Editing a nanobody against staphylococcal ComK

The target is the competence protein ComK from Staphylococcus, possibly a single domain of it. The site is a stretch of largely hydrophobic strands with neighboring polar loops.

Target sequence: MKVAKRLLHINKLVPIYVNQQTILFPIRPQRSPIQCYINAKHIVAMHAINNHIIIVFEQQIQLIIDAPYTLIYNKWKESLLLSHLIPLNYAID

Starting nanobody, 125 residues: EVQLLESGGGLVQPGGSLRLSCAASGRTDSIYLEGWFRQAPGKGREFVATIFVSDGSTYYGDSVKGRFTISRDNSKNTAYLQMNSLRAEDTAVYYCAARLKGDYGFLSSDSFGYWGQGTQVTVSS

This is the structural model for those sequences.
């Protein structure tokens, strides 16, 4: 969490790096009573339909989220960036 | 609650057309998505099409894209599925389904909370 906040320059709804195959990002507000996480490494595509989003996973599994496309897409990008930045961070140390 | 009532099923020849209707009643202002699923004999429910109630955006299953059109008359709280160029493999029970605002879920039958009773569509020569 703390390393991800520093590398991504964000403080809220921070992606969780578990390993190179599992990077989880939240899709609900931070104070939600129930949080849902998506493994960014399992996403094959995102479809924008106006401001709506459909997330495509492997084997044509599709998820529709009642949330803005740009919010979810930015979380996906943050998660993928984190997967790149974590190895570089430890290689420098 | 939300209640859904389908109509318009029937027997049609290959290459023909049919239009299904789904009238919604109850707390219809809470609906985020309306859609259609179908179930062929011995198979699970397959996603057909969905419409976003807020702006009329649509999304289709690959097997029906280009042949089926979903639409909605918001003043009547009724969704329509126009089925053109029908094929034998389109034979199924067609179900209308709805999902409420503020939710998320897969394009699978177990992620929709409200269902109609189904209407039979048979495409046979």
């Amino acid at each position: 969490m703390k390393v991800a906040k520093r590398l991504l320059h964000i403080n809220k709804l921070v992606p969780i790096y578990v390993n190179q195959q599992t990077i989880l990002f939240p899709i609900r507000p931070q104070r939600s009573p129930i949080q849902c996480y998506i493994n960014a490494k399992h996403i094959v595509a995102m479809h924008a339909i106006n401001n709506h989003i459909i997330i495509v996973f492997e084997q044509q599994i599709q998820l529709i989220i009642d949330a803005p496309y740009t919010l979810i897409y930015n979380k996906w990008k943050e998660s993928l960036l984190l997967s790149h930045l974590i190895p570089l961070n430890y290689a420098i140390d | 609650e939300v209640q859904l009532l389908e109509s318009g099923g029937g027997l049609v020849q290959p290459g023909g057309s049919l239009r299904l209707s789904c009238a919604a009643s109850g707390r219809t202002d809470s609906i985020y998505l309306e859609g259609w699923f179908r179930q062929a004999p011995g198979k699970g429910r397959e996603f057909v099409a969905t419409i976003f109630v807020s702006d009329g955006s649509t999304y289709y299953g690959d097997s029906v894209k280009g042949r089926f059109t979903i639409s909605r008359d918001n003043s009547k709280n009724t969704a329509y599925l126009q089925m053109n160029s029908l094929r034998a493999e389109d034979t199924a029970v067609y179900y209308c389904a709805a999902r409420l605002k503020g939710d998320y879920g897969f394009l699978s039958s177990d992620s929709f909370g409200y269902w109609g009773q189904g209407t039979q569509v048979t495409v046979s020569s």

Numbering is sequential along each chain, with no antibody scheme. Every structure here, and every gain, loss or tie, comes from computation and not from measurement.

In the starting model, binder residues 103 to 107 in CDR3 run alongside target residues 62 to 66, joined by backbone hydrogen bonds. CDR1 lies against target Ile64 to Asp66, while CDR2 reaches target Ile49, Asn50 and His52. Each trial edits the best design so far, the incumbent, and is compared with it.

Trial 1, Ser57Arg/Thr58Val in CDR2, makes the modelled interaction much weaker. Binder Ser57 donates or accepts a hydrogen bond at target Asn50, and Thr58 only grazes target Ile49. The variant cannot be placed reliably. Arginine may be too large here, but the two edits cannot be separated.

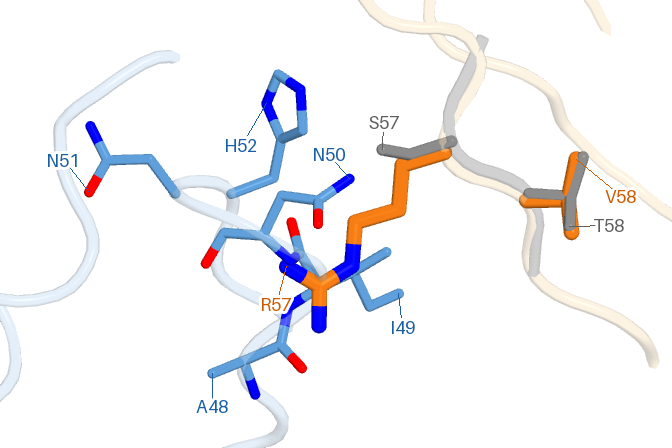
Ser57Arg/Thr58Val laid onto the incumbent's pose near target Ile49, Asn50 and His52, with old side chains gray, new ones orange and target residues blue. These views use one predicted model apiece and draw its polar contacts as dashes; the discussion ignores those that don't recur across predictions.

Trial 2, Phe52Thr/Ser57Leu, comes out far behind in the prediction. Binder Phe52 rests against target His52 and Ile64, a span threonine is probably too short to cover, and leucine cannot make the serine's hydrogen bond. No dependable pose emerges.

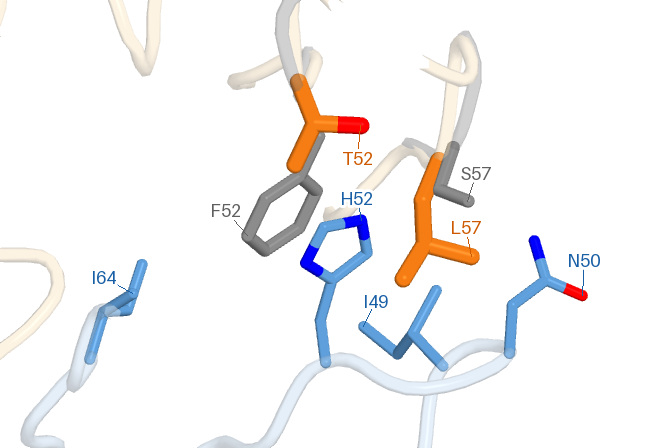
Phe52Thr/Ser57Leu laid onto the incumbent's pose near target Asn50, His52 and Ile64.

Trial 3, Asp110Glu in CDR3, is predicted to be neutral. Neither side chain keeps a contact with the target, and the charge is unchanged. The starting design remains the incumbent.

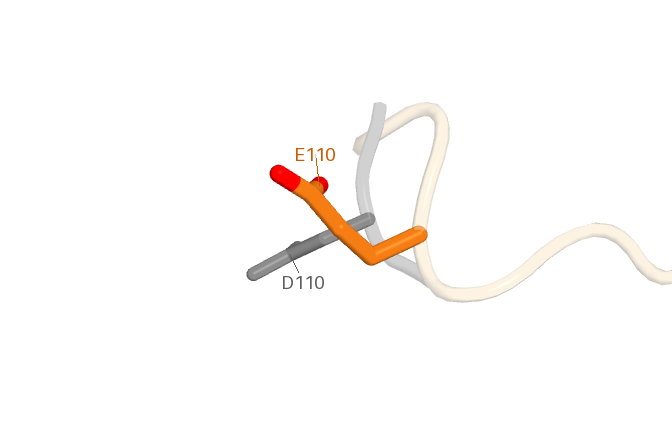
Asp110Glu, with no target residue close enough to be drawn.

Trial 4, Val53Trp/Lys101Asn, is predicted to improve binding. Position 53 in CDR2 has no lasting target contact before or after, and position 101 in CDR3 gives up a faint one with target Asp66. Elsewhere, binder Asp103 gains a salt bridge to target Arg28. Binder Tyr32 trades its packing on target Ile64 and its hydrogen bond to the Ile65 backbone for a hydrogen bond to Asp66, which binder Gly102 releases. The benefit may be indirect, through the way the loops settle. Both edits are carried forward.

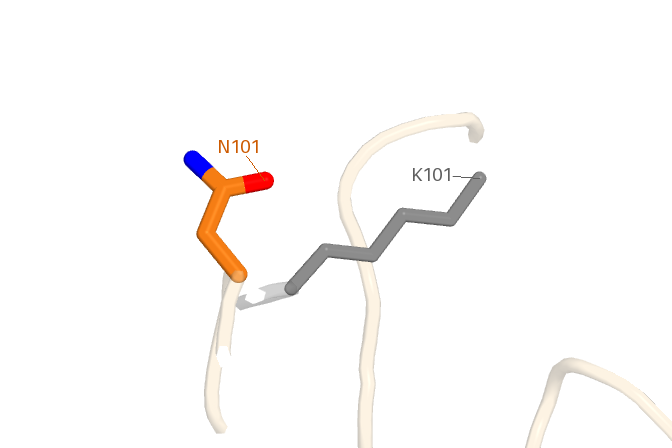
Lys101Asn, with the old binder laid onto the new pose and no target residue close enough to be drawn.

Trial 5, Tyr32Ser/Tyr104Arg, is strongly disfavored by the calculation. In the incumbent, Tyr32 of CDR1 lies against target Asp66 and hydrogen bonds to it, while Tyr104 of CDR3 covers target Arg28 and Ile65. The variant has no reliable pose. Serine may fall short of its partner, and the new arginine may be repelled by target Arg28.

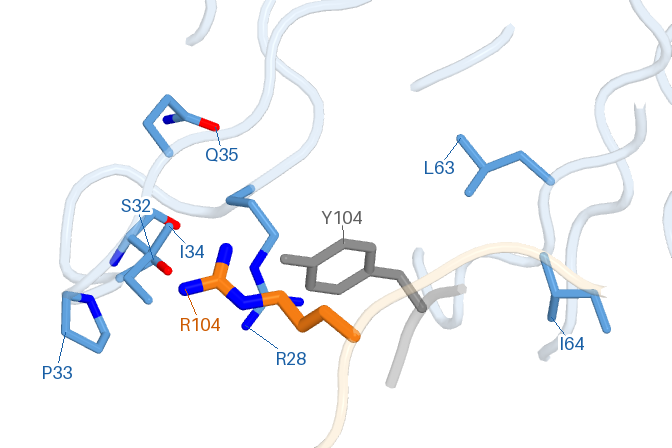
Tyr104Arg laid onto the incumbent's pose near target Arg28, Ile34 and Ile64.

With Tyr59Ala/Ser108Thr in trial 6, the modelled interaction gets stronger. Binder Tyr59 in CDR2 packs against target Ile49, Ile54 and Gln62 and hydrogen bonds to Gln62, whereas alanine only brushes the last two. Thr108 in CDR3 adds a light touch on target Ile61. Meanwhile binder Ser57 settles against target Ile49, the backbone of framework Tyr60 hydrogen bonds to target Gln62, and framework Asp62 meets target Gln60. Removing the ring may let this flank sit closer, although neither edit is tested alone. The pair joins the incumbent.

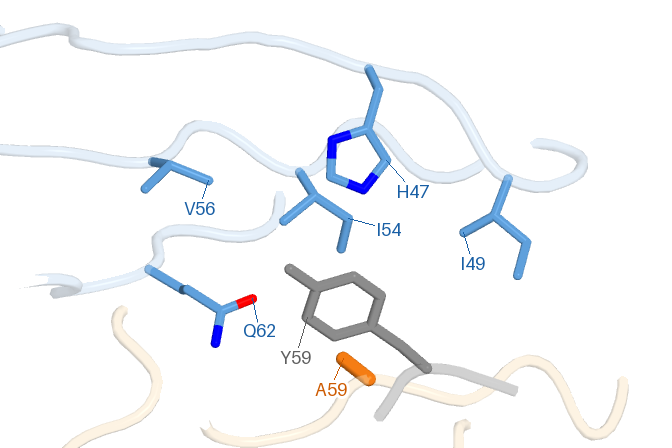
Tyr59Ala beside target Ile49, Ile54 and Gln62.

Trial 7, Ser54Leu/Asp103Lys, is predicted to impair binding severely. Lys103 keeps the backbone hydrogen bond with target Asp66 and packs against that residue, but the salt bridge to target Arg28 is gone. In CDR2, position 54 loses its slight contact with target His52, and binder Asp55 stops packing there. Charge reversal beside the arginine is a plausible cause, though Leu54 may contribute.

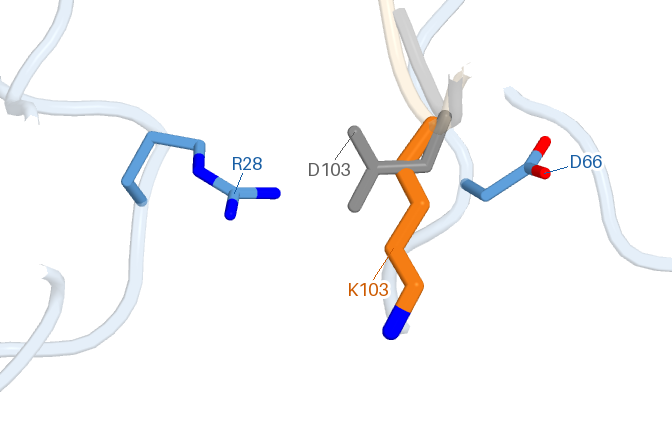
Asp103Lys with target Arg28 and Asp66.

Trial 8, Ser57Ile, leaves the design far behind in the prediction. The serine sits against target Ile49 and hydrogen bonds to Asn50, and with isoleucine no trustworthy pose is found. This lone edit, in line with the arginine and leucine variants, suggests that the spot needs a small polar side chain.

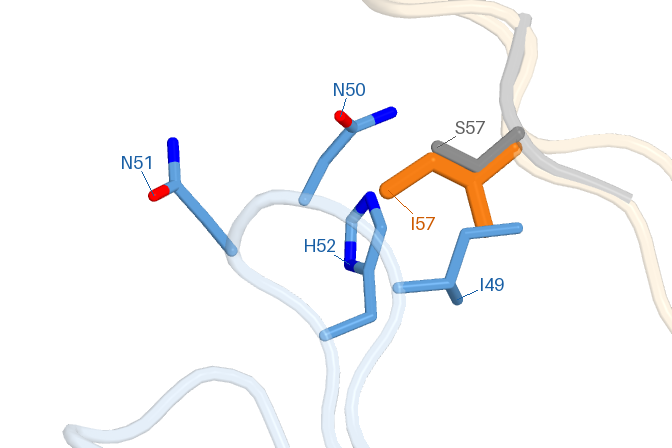
Ser57Ile laid onto the incumbent's pose near target Ile49 and Asn50.

Trial 9, Tyr104His, makes no clear difference to predicted binding. The tyrosine's packing on target Arg28, Cys36 and Ile65 gives way to a hydrogen bond from histidine to Arg28. The polar contact may offset the lost surface. The incumbent keeps its tyrosine.

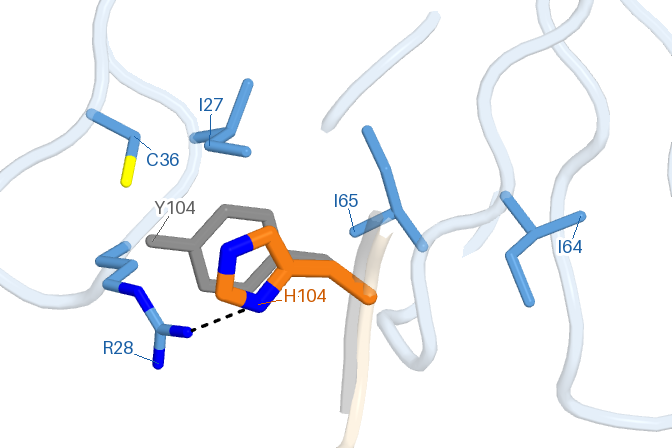
Tyr104His among target Arg28, Cys36 and Ile65.

Trial 10, Asp55Phe/Gly105Asp, is predicted to be highly deleterious. Binder Asp55 lies against target His52 and hydrogen bonds to it, which a phenyl ring cannot do. Gly105 pairs with the backbone of target Ile64, so aspartate would bring a charge next to a hydrophobic side chain. Either could explain why the variant cannot be confidently placed.

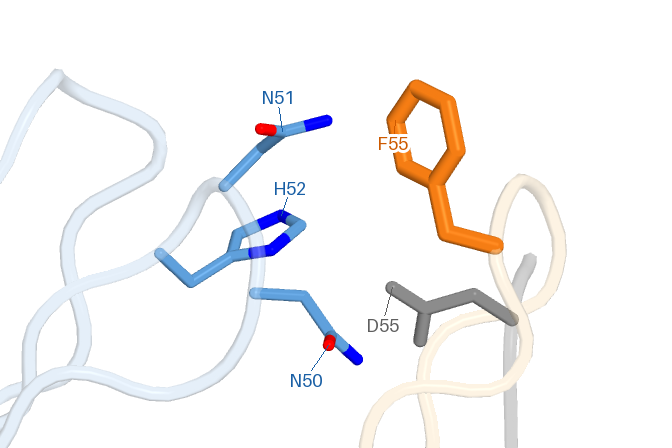
Asp55Phe near target Asn50, Asn51 and His52.

Under Tyr104Asp/Phe106Leu in trial 11, the modelled interaction gets far weaker. Asp104 forms a salt bridge with target Arg28, touches Ile65 and hydrogen bonds to the Asp66 backbone, but binder Asp103 loses its own bridge to that arginine. Leu106 reaches only target Leu63, where phenylalanine also met Phe57 and Ile61. Binder Tyr32 and Asp55 lose packing too. The salt bridge seems merely to have moved, while hydrophobic coverage shrinks.

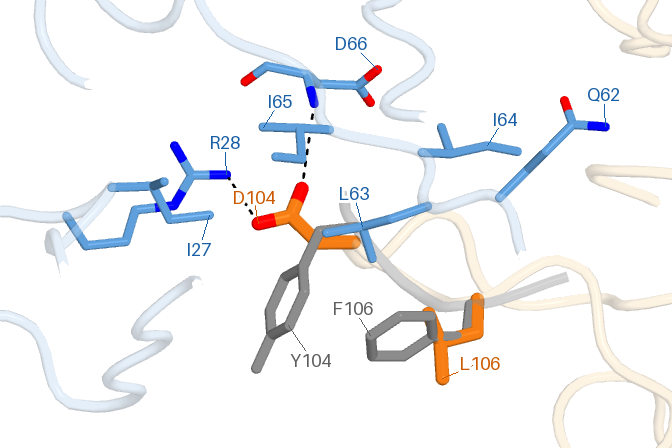
Tyr104Asp/Phe106Leu with target Arg28, Leu63, Ile65 and Asp66.

The calculation heavily disfavors trial 12, Phe106Ala/Leu107Phe. Alanine removes the ring from the patch formed by target Phe57, Ile61 and Leu63. Binder Leu107 pairs with the backbone of target Gln62 and fits against Gln62 and Ile64, where a ring may be too bulky. The variant yields no reliable pose to tell these effects apart.

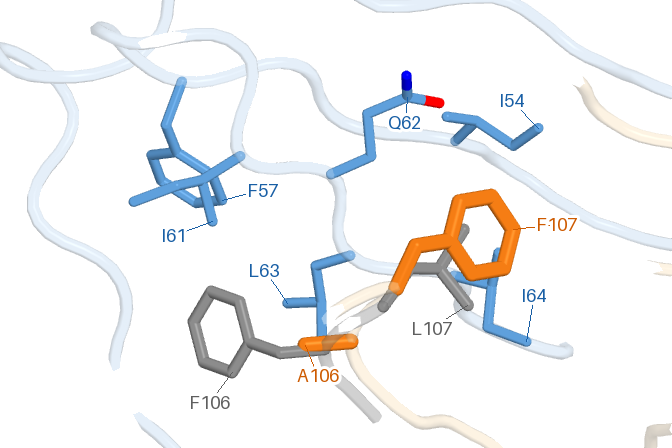
Phe106Ala/Leu107Phe near target Phe57, Ile61, Gln62, Leu63 and Ile64.

Trial 13, Phe52Pro, is predicted to impair binding greatly. The ring that bridges target His52 and Ile64 is removed, and the model no longer settles on a pose. Lost packing is a likely reason, and proline may also distort CDR2.

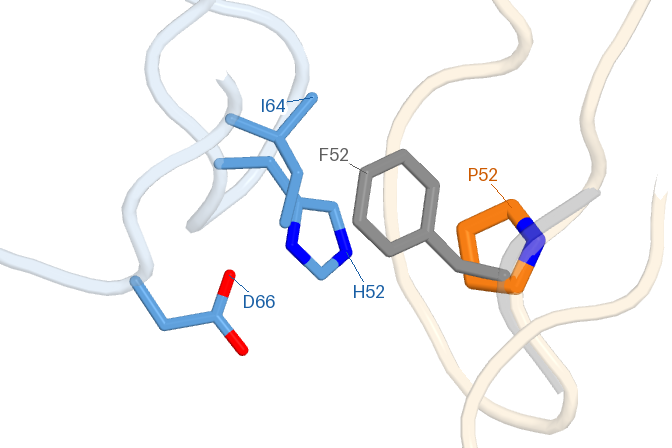
Phe52Pro laid onto the incumbent's pose near target His52 and Ile64.

Trial 14, Gly105Ala, comes out ahead in the prediction. The backbone hydrogen bond with target Ile64 survives, and the residue now packs against Ile64 as well, although binder Phe106 slips off target Ile61. A methyl group probably fills a small gap, and alanine may also hold the extended backbone steadier than glycine. The edit enters the incumbent.

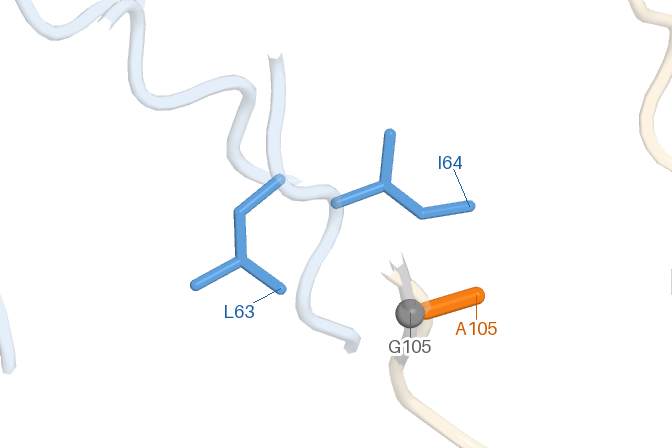
Gly105Ala beside target Leu63 and Ile64.

Trial 15, Phe52Asn/Asp103Glu, is predicted to be very deleterious. Asn52 hydrogen bonds to target His52 but loses the ring's packing on His52 and Ile64. Glu103 retains the salt bridge to target Arg28 and the backbone bond to Asp66, though it no longer packs on Asp66. The pose shifts, and binder Tyr32, Asp55 and Ser57 lose contacts with target Ile64, His52 and Asn50 respectively. Given the proline result, the missing phenylalanine is the likelier cause.

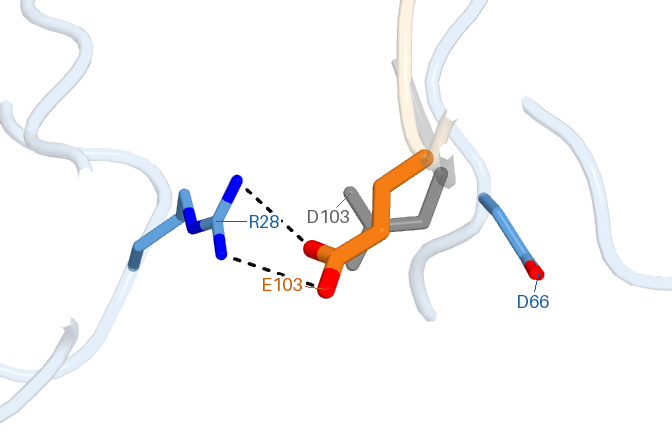
Asp103Glu with target Arg28 and Asp66.

In trial 16, Tyr104Asn/Ala105Asn, the modelled interaction gets much weaker. The incumbent's Tyr104 covers target Ile27, Arg28, Cys36 and Ile65, and its Ala105 fits against Ile64. With both replaced, no convincing pose is found. Asparagine may offer too little surface at 104 and too much polar bulk at 105.

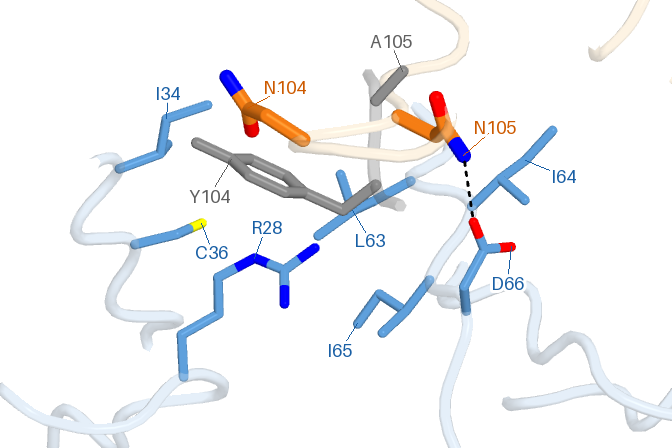
Tyr104Asn/Ala105Asn laid onto the incumbent's pose near target Arg28, Cys36, Ile64 and Ile65.

The best design overall is that of trial 14, carrying Val53Trp/Tyr59Ala/Lys101Asn/Gly105Ala/Ser108Thr. It comes out far ahead of the start in the prediction, with moderate confidence in its modelled interface.

Final nanobody: EVQLLESGGGLVQPGGSLRLSCAASGRTDSIYLEGWFRQAPGKGREFVATIFWSDGSTAYGDSVKGRFTISRDNSKNTAYLQMNSLRAEDTAVYYCAARLNGDYAFLTSDSFGYWGQGTQVTVSS

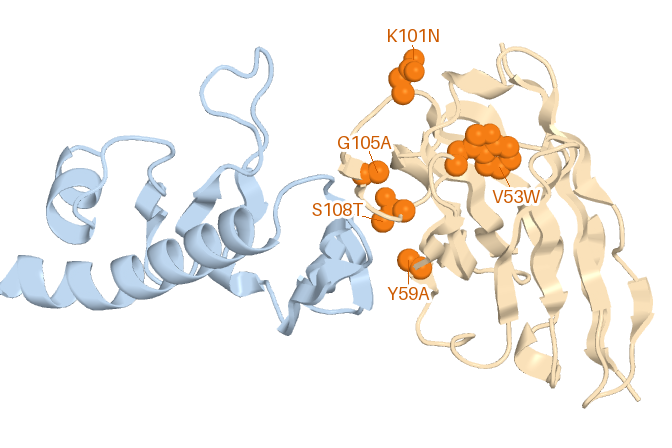
The final complex, with the target pale blue, the binder pale orange and side chains that differ from the start as orange spheres.

The predictions favor a binder whose CDR3 pairs its backbone with target Gln62, Ile64 and Asp66. Along that stretch they favor an acid at binder position 103 facing target Arg28, a ring at 104 (tyrosine, with histidine about equal), and alanine over glycine at 105. The best design also keeps Phe106 against target Phe57 and Leu63, and Leu107 against target Gln62 and Ile64, though these two change only in paired edits.

Outside CDR3, the calculation favors binder Phe52 across target His52 and Ile64, and a small polar residue at 57 for target Asn50. Binder Tyr32 and Asp55 supply hydrogen bonds to target Asp66 and His52, and alanine at 59 is favored together with Thr108. The clearest things to avoid are bulk at 57 and loss of the ring at 52. On the evidence of paired edits, the predictions also argue against positive charge facing target Arg28, larger polar residues at 105 and smaller side chains at 106.